Mutations in a minibinder against a Bacillaceae transglycosylase

The target, a Bacillaceae transglycosylase or possibly one domain of it, has the sequence: MDASKLNCICDQCSKPIKVKKTKKNLYTDGDKGKVYVHYFVCPNCLAKYPFHAESDEINVLVKEQQRLRKEIPKVVMDDVLEEERTTKIHAEMNENKKKIKKLQQEYKVLFKLDNS

The starting design, an 88-residue minibinder, has the sequence: NNDESFTIEQQKFVEEFLDAIAESKSPKEIIRKFKEAYKKYEDYLSYDEAFEILEEVLFKMASSSSKPISLKKFAKVISKFLFRLFFQ

The two are predicted to dock like this:
Amino acid sequence: MDASKLNCICDQCSKPIKVKKTKKNLYTDGDKGKVYVHYFVCPNCLAKYPFHAESDEINVLVKEQQRLRKEIPKVVMDDVLEEERTTKIHAEMNENKKKIKKLQQEYKVLFKLDNS
Amino acid sequence: NNDESFTIEQQKFVEEFLDAIAESKSPKEIIRKFKEAYKKYEDYLSYDEAFEILEEVLFKMASSSSKPISLKKFAKVISKFLFRLFFQ
Repeated sequence: MDASKLNCICDQCSKPIKVKKTKKNLYTDGDKGKVYVHYFVCPNCLAKYPFHAESDEINVLVKEQQRLRKEIPKVVMDDVLEEERTTKIHAEMNENKKKIKKLQQEYKVLFKLDNS
Repeated sequence: NNDESFTIEQQKFVEEFLDAIAESKSPKEIIRKFKEAYKKYEDYLSYDEAFEILEEVLFKMASSSSKPISLKKFAKVISKFLFRLFFQ
């Protein structure tokens, strides 16, 4: 796919600029895996505009959420046990969703995604 | 440098998503169609691969605008869009 350029105004230097693609930097590589920060860069003044945190910890939770979602059809075939098993699966999915939201909020503050 | 190494299944996802977007004119409809396509191909796409494809598509759509957009505002919109798509 040919590269596209985004016509923007840089909020730091006020110049009209063309942004070809995003960049990412490794922020950490620790016990819970890697975290990358994705950002746009002004080609004129080099100001960075972060917009997303890519995280191995979130990726693991997303994979677990996908696994739990696939479990639901397997338990639907047993009417009596279905309700109890389905309730447990949904509770686990809700807890994973809470963990993902918590991590996202932590990255939002840490990388100033709202204030970039 | 890995933009050209999509698997056959990843290429099918891209083609299906692009075809669906051609018929859509609202961001909400694009989000819905992306979720539908991703569910269909989720065994062949990691979260990061799906994110890269979505990012390229959104970048291409925004690049077709005749008016320049504040880079800070665009980054904020993309951040909110990605949050809705993957974490709601």

The site spans target strands carrying C8, I9, F40, Y49, F51 and H52, and neighbouring helices carrying V62, R69, I100 and Q104. At the outset, binder residues 69 and 71 form backbone hydrogen bonds with target N7, I9 and D11, while the binder's fourth helix lies across the target's aromatic residues. All structures and outcomes here come from computation rather than measurement, and real binding may differ. Each candidate is compared with the parent sequence, the best design up to that point.

The first candidate mutates S to R at position 46. Against the starting design, this is predicted to give a better binder. Neither side chain makes a stable target contact from this loop position, so the effect appears indirect. Nearby, binder Y47 gains a hydrogen bond to target H52, and binder F51 now rests against the target's own F51. The candidate becomes the parent sequence.

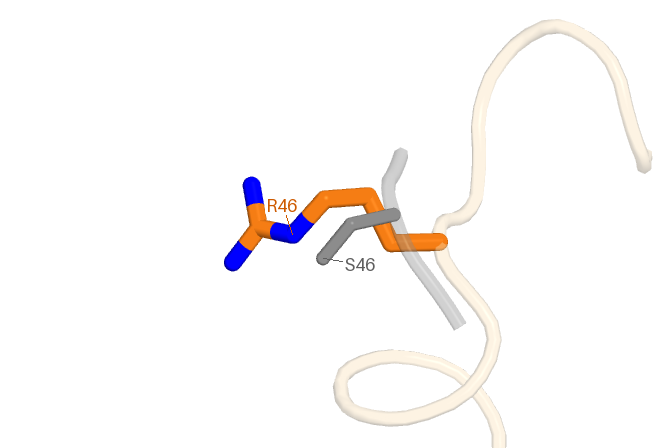
S to R at position 46, with no target residue near enough to draw; close-ups show the old side chain in gray, the new one in orange and target residues in blue. Throughout, dashed lines are the polar contacts of just the one model drawn; the discussion ignores those that don't recur across predictions.

With K to R at position 72 and F to Y at position 87, predicted binding rises. In the fourth helix, R72 preserves the lysine's backbone hydrogen bond to target D11 and its packing on target Y49, and adds a salt bridge to D11. Y87 remains against target I58, I100 and Q104 and also reaches H52 and V62. The binder shifts, giving up its salt bridges to target R69 and K70. Better charge pairing and broader aromatic contact are both plausible contributors, and both mutations are kept.

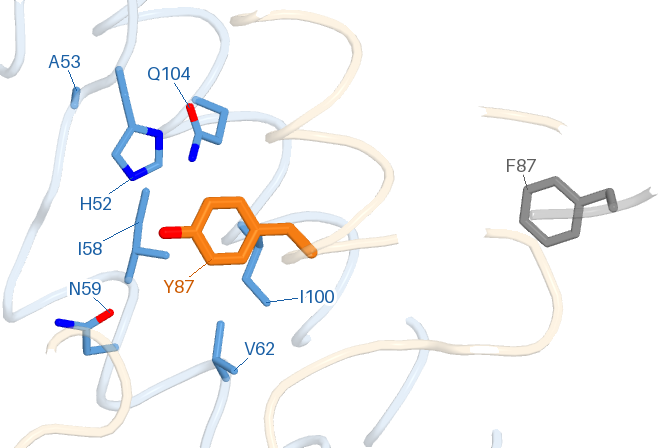
F to Y at position 87 among target H52, I58, V62, I100 and Q104, with the old binder laid onto the new pose.

Applied together, K to D at position 73 and S to N at position 79 are predicted to be severely detrimental to binding. In the parent sequence, K73 has no lasting target contact, whereas S79 packs against target F51 and L113 and hydrogen bonds to their backbones. The candidate cannot be placed reliably on the target, leaving no new contacts to interpret and no way to apportion the loss. It is discarded.

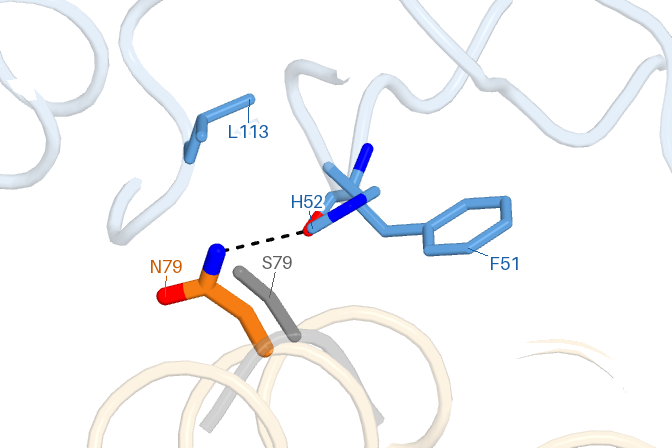
S to N at position 79, shown with target F51, H52 and L113.

Mutating P to G at position 68 and F to Y at position 83 is predicted to yield a better binder. The loop proline lay against target N7 and I9, which the glycine only grazes, and Y83 meets target Q104 as the phenylalanine did. Elsewhere, binder T7 gains a hydrogen bond to target N59. Glycine may let the loop settle more comfortably beside the target strand, although its contribution is not isolated. Both mutations enter the parent sequence.

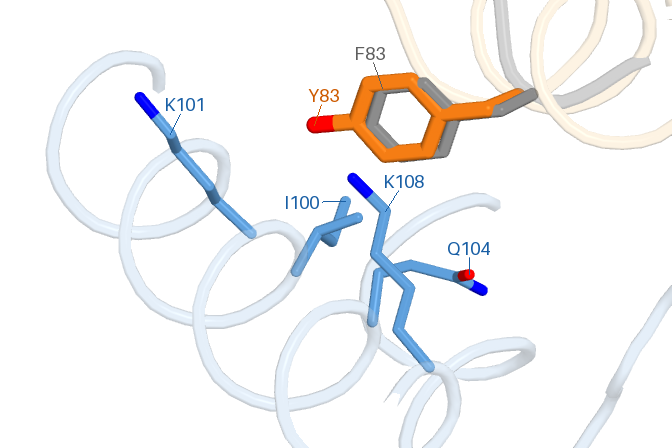
F to Y at position 83, near target I100, K101, Q104 and K108.

The next candidate combines Q to R at position 10, S to T at position 26, K to D at position 73 and I to L at position 78. Its predicted binding rises. Where the glutamine had no persistent partner, R10 in the first helix forms a salt bridge with target E54 and a hydrogen bond to N59. T26 remains peripheral, D73 makes no stable contact, and L78 takes over the isoleucine's packing on target F40 and F51. Binder D3 also pairs with target K63. The long, positive arginine offers the most visible explanation, but credit belongs to the set, which is carried forward. Aspartate at position 73 is evidently tolerable in this context.

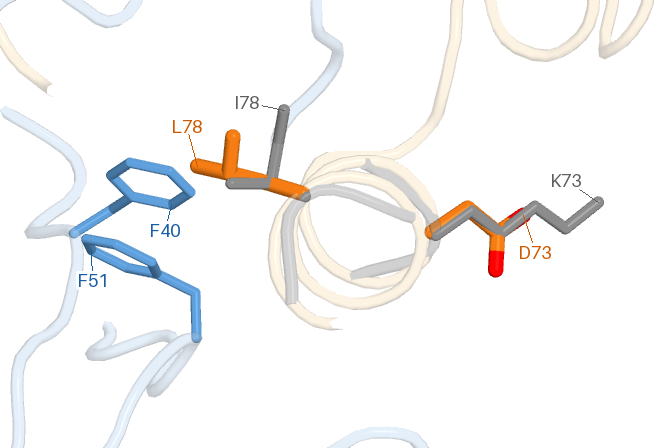
I to L at position 78 and K to D at position 73, with target F40 and F51.

Four mutations, Q to K at position 11, K to E at position 25, L to Q at position 58 and L to I at position 71, are together predicted to be detrimental. K11 leaves the glutamine's hydrogen bond to target T22 and contact with H38, lying instead against the like-charged K24. E25 stays marginal, and the polar Q58 loses the leucine's packing on target M1. I71 retains the backbone hydrogen bonds and touches more of the target, including C10 and I17. The losses at binder positions 11 and 58 may outweigh this, or the branched isoleucine may fit less well. The parent sequence stands.

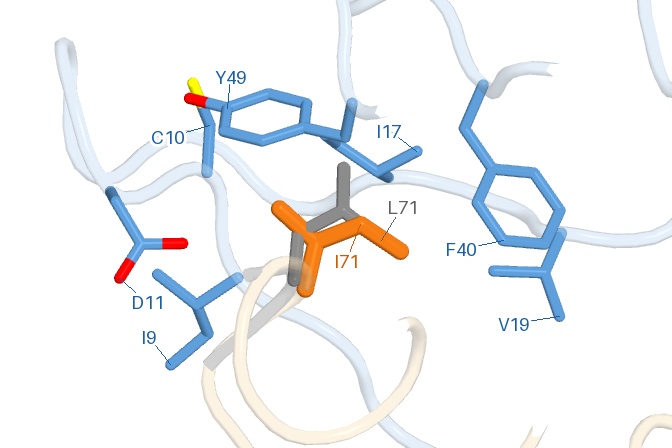
L to I at position 71, surrounded by target I9, C10, D11, I17, F40 and Y49.

Against the parent sequence, S to I at position 24, I to L at position 69, R to Y at position 72 and Q to D at position 88 are predicted to leave a poorer binder. I24 loses a faint contact with target A3. L69 preserves the backbone bonds to target N7 and I9 but no longer packs on C8. Y72 makes the same contacts as the arginine, though without a positive charge beside target D11. The formerly unengaged position 88 gains a salt bridge to target K97, while binder T7 and R10 lose their bonds to target E54. The new terminal ion pair apparently cannot compensate, and none of the mutations is retained.

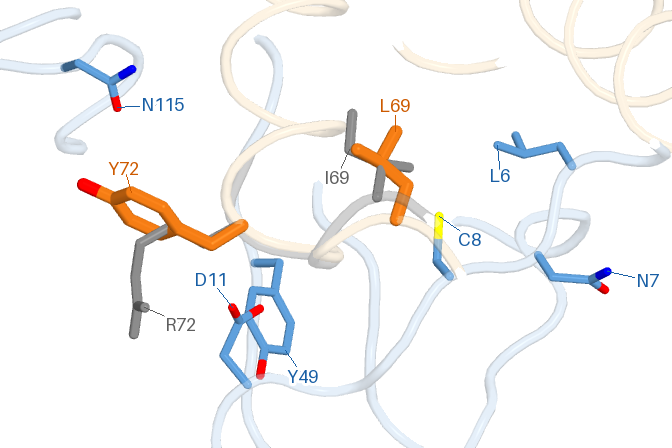
I to L at position 69 and R to Y at position 72, near target N7, C8, D11 and Y49.

Given E to D at position 4 and I to K at position 69, predicted binding drops sharply. The shorter D4 loses the glutamate's salt bridge to target K34. K69 keeps the backbone bond to target I9 but loses both the bond to N7 and the packing on C8. The binder moves, and its first helix parts from target E54 and K63. Both replacements of I69 thus forfeit the C8 contact, suggesting that isoleucine helps seat this loop, though neither is tested alone. The candidate is rejected.

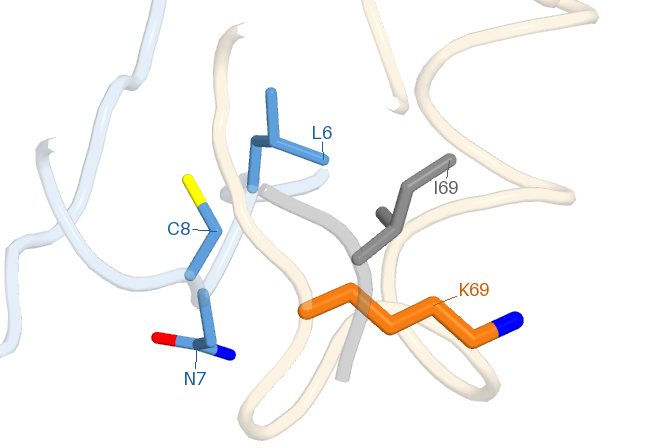
I to K at position 69, beside target L6, N7 and C8.

On its own, G to S at position 68 is predicted to be detrimental. Serine packs against target N7 and I9, closer than the glancing glycine, yet the distant binder E15 loses its hold on target K21 and T22. Since proline also packed here and belonged to a lower-ranked design, this loop may benefit more from glycine's flexibility and small size than from added contact. Glycine stays.

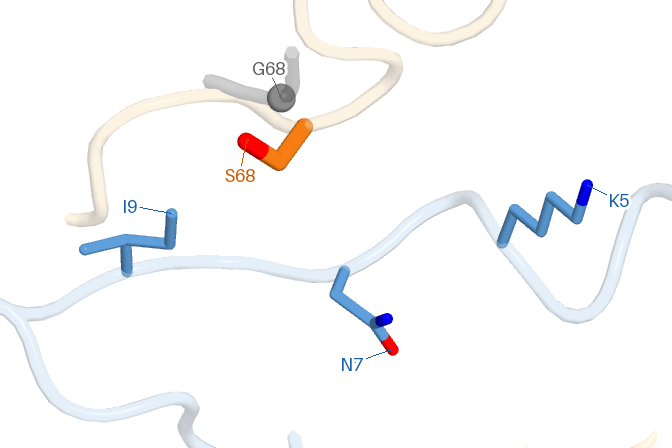
G to S at position 68, beside target K5, N7 and I9.

Mutating N to W at position 1 and F to V at position 74 is predicted to produce a much poorer binder. The asparagine only brushed target K63, whereas W1 lies against Q66. In the fourth helix, F74 spans target C8 and F40, but valine reaches only F40, and binder R10 loses its hydrogen bond to target N59. An underfilled hydrophobic patch is a reasonable explanation, although the tryptophan may contribute. The parent sequence is unchanged.

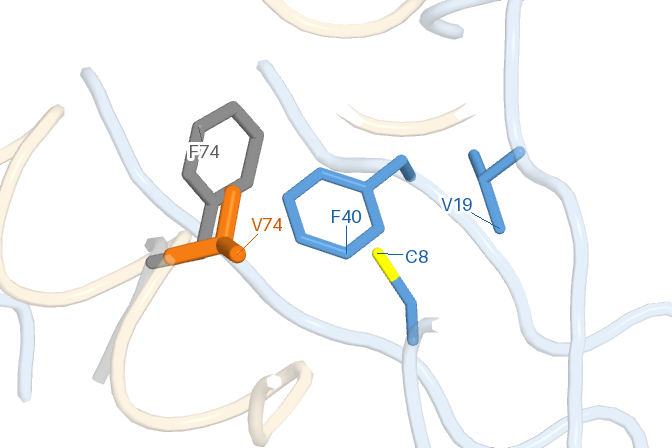
F to V at position 74, facing target C8, V19 and F40.

With F to Y at position 6, E to K at position 15, A to G at position 22 and F to L at position 74, predicted binding falls steeply. All three mutated positions in the first helix disengage: F6 had packed on target N59 and K63, E15 on K21 while hydrogen bonding to T22, and A22 on K18 and K20. L74, like valine, touches target F40 but misses C8, and the binder shifts. K15 may be repelled by this lysine-rich stretch of target, and glycine may destabilize the helix, but the causes cannot be separated. The set is dropped.

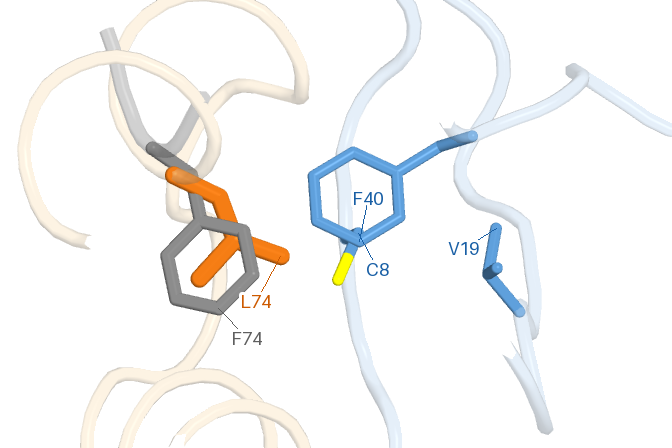
F to L at position 74, facing target C8, V19 and F40.

The combination of V to I at position 14 and L to A at position 71 is predicted to be beneficial. I14 meets target F51 as valine did, with a larger hydrophobic side chain. A71 gives up the leucine's contact with target C8 but keeps the packing on F40 and Y49 and the backbone bonds to I9 and D11. Binder F74 now extends to target V19, while the salt bridge from binder R10 to target E54 disappears. Taken with the isoleucine variant, this suggests that position 71 depends more on its backbone than on bulk. The pair passes into the parent sequence.

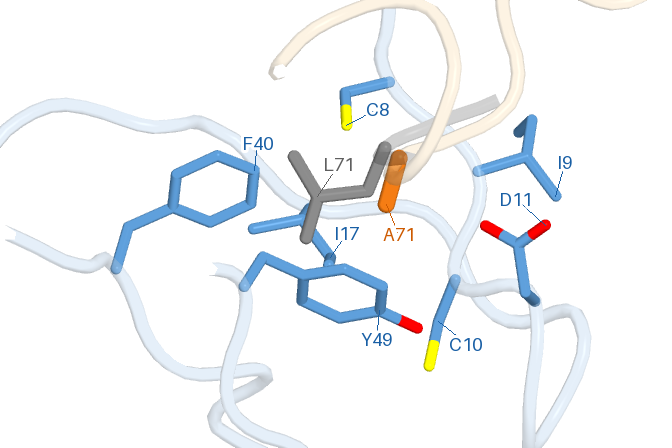
L to A at position 71, near target C8, I9, D11, F40 and Y49.

Against this parent sequence, A to G at position 22 with S to N at position 79 is predicted to leave a far poorer binder. Glycine removes the alanine's contact with target K20. N79 maintains the serine's hydrogen bond to the backbone of target F51 but loses the packing against it. The binder is displaced, with its D3 and F6 losing contacts on the target helix that carries N59, V62 and K63. Neither mutation is adopted.

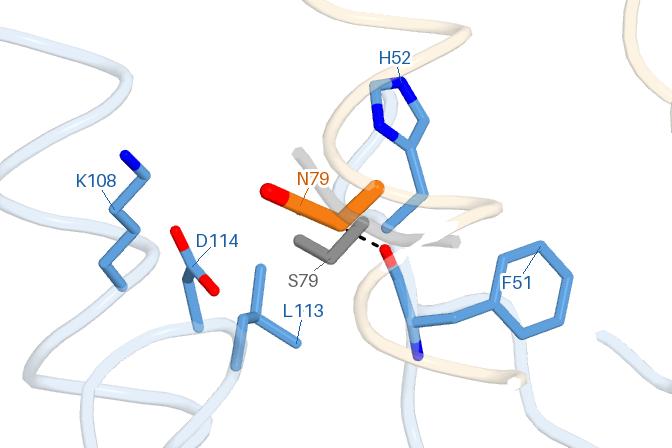
S to N at position 79, with target F51, H52, L113 and D114.

Given Q to D at position 11, predicted binding stays about level. The glutamine hydrogen bonds to target T22 and lies against H38; aspartate instead forms a salt bridge with target K24, at the price of approaching the like-charged E54. Gains and losses appear to cancel, and the parent sequence keeps Q11.

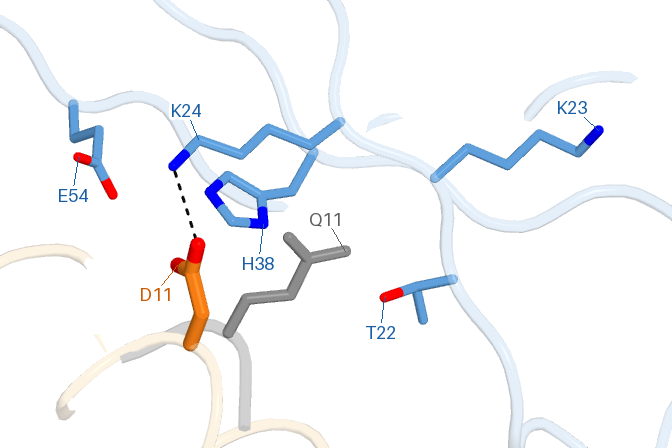
Q to D at position 11, among target T22, K24, H38 and E54.

Together, F to Y at position 6 and S to N at position 79 are predicted to be roughly neutral. Y6 stays against target K63 and trades the phenylalanine's packing on N59 and V62 for a hydrogen bond to Q66. Here N79 preserves both of the serine's interactions with target F51. Asparagine can therefore be accommodated, which directs suspicion toward G22 in their earlier pairing, while the failure with D73 remains unexplained. The parent sequence is retained.

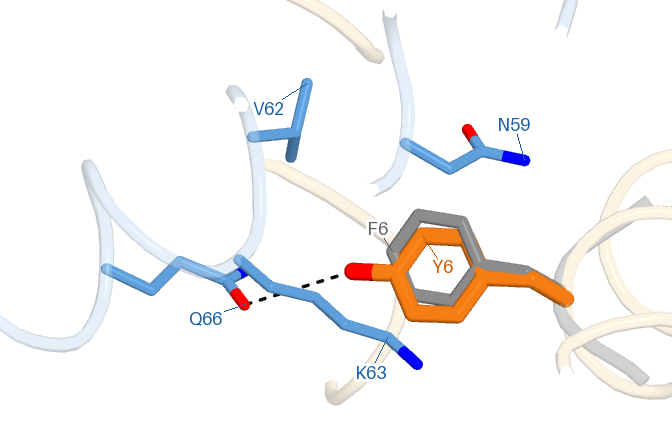
F to Y at position 6, beside target N59, V62, K63 and Q66.

Combining A to G at position 22 with G to S at position 68 is predicted to give a much poorer binder. G22 loses the alanine's packing on target K20, and S68 presses on target N7, which glycine only skimmed. Binder D3, Q11 and E15 also lose contacts. The decline exceeds that with S68 alone, albeit from a different parent sequence, and every candidate containing G22 fares badly, consistent with alanine supporting the first helix. These mutations are discarded.

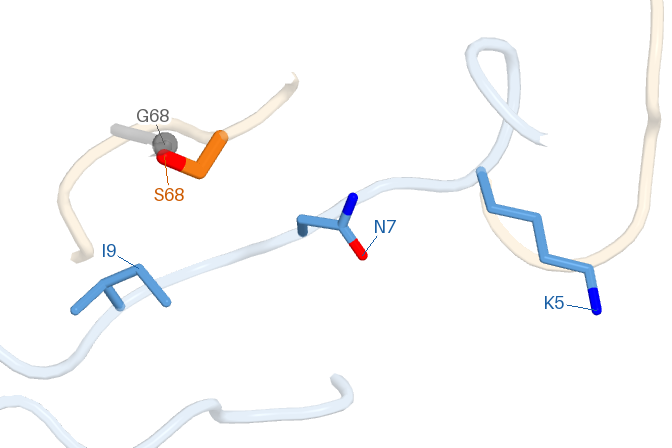
G to S at position 68, near target K5, N7 and I9.

The best design overall is the candidate that introduced I14 and A71. It also carries R10, T26, R46, G68, R72, D73, L78, Y83 and Y87, has a confidently modelled interface, and is predicted to bind far better than the starting design.

Its sequence is: NNDESFTIERQKFIEEFLDAIAESKTPKEIIRKFKEAYKKYEDYLRYDEAFEILEEVLFKMASSSSKGISARDFAKVLSKFLYRLFYQ

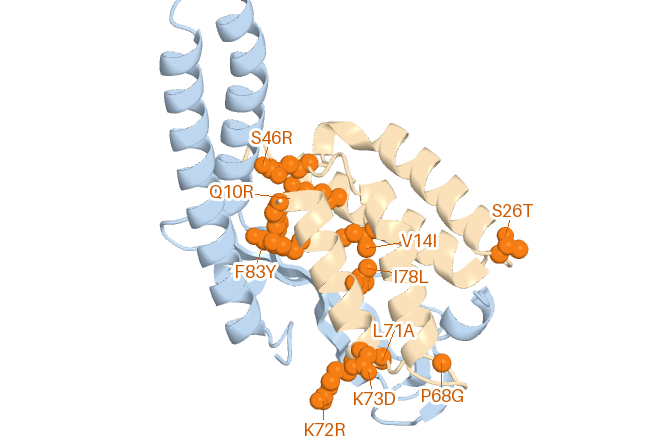
The final complex, with the target in pale blue, the binder in pale orange and side chains that differ from the start as orange spheres.

For this target, the predictions favor a binder whose backbone at positions 69 to 72 hydrogen bonds to target N7, I9 and D11, with glycine at 68, isoleucine at 69, a small residue at 71 and arginine at 72. They favor hydrophobic cover for target C8, V19, F40, F51 and H52, supplied by binder I14, F74, L78 and L82, with S79 bonding to the target backbone and Y87 bridging to the target helices. Along the first helix, they favor an aromatic residue at 6, arginine at 10 toward target N59, glutamine or aspartate at 11, and glutamate at 15 and alanine at 22 beside the target's lysine-rich stretch. Serine at 68 is disfavored directly. On the less certain evidence of combined mutations, the predictions also argue against glycine at 22, lysine at 15 or 69, and a smaller aliphatic side chain in place of F74.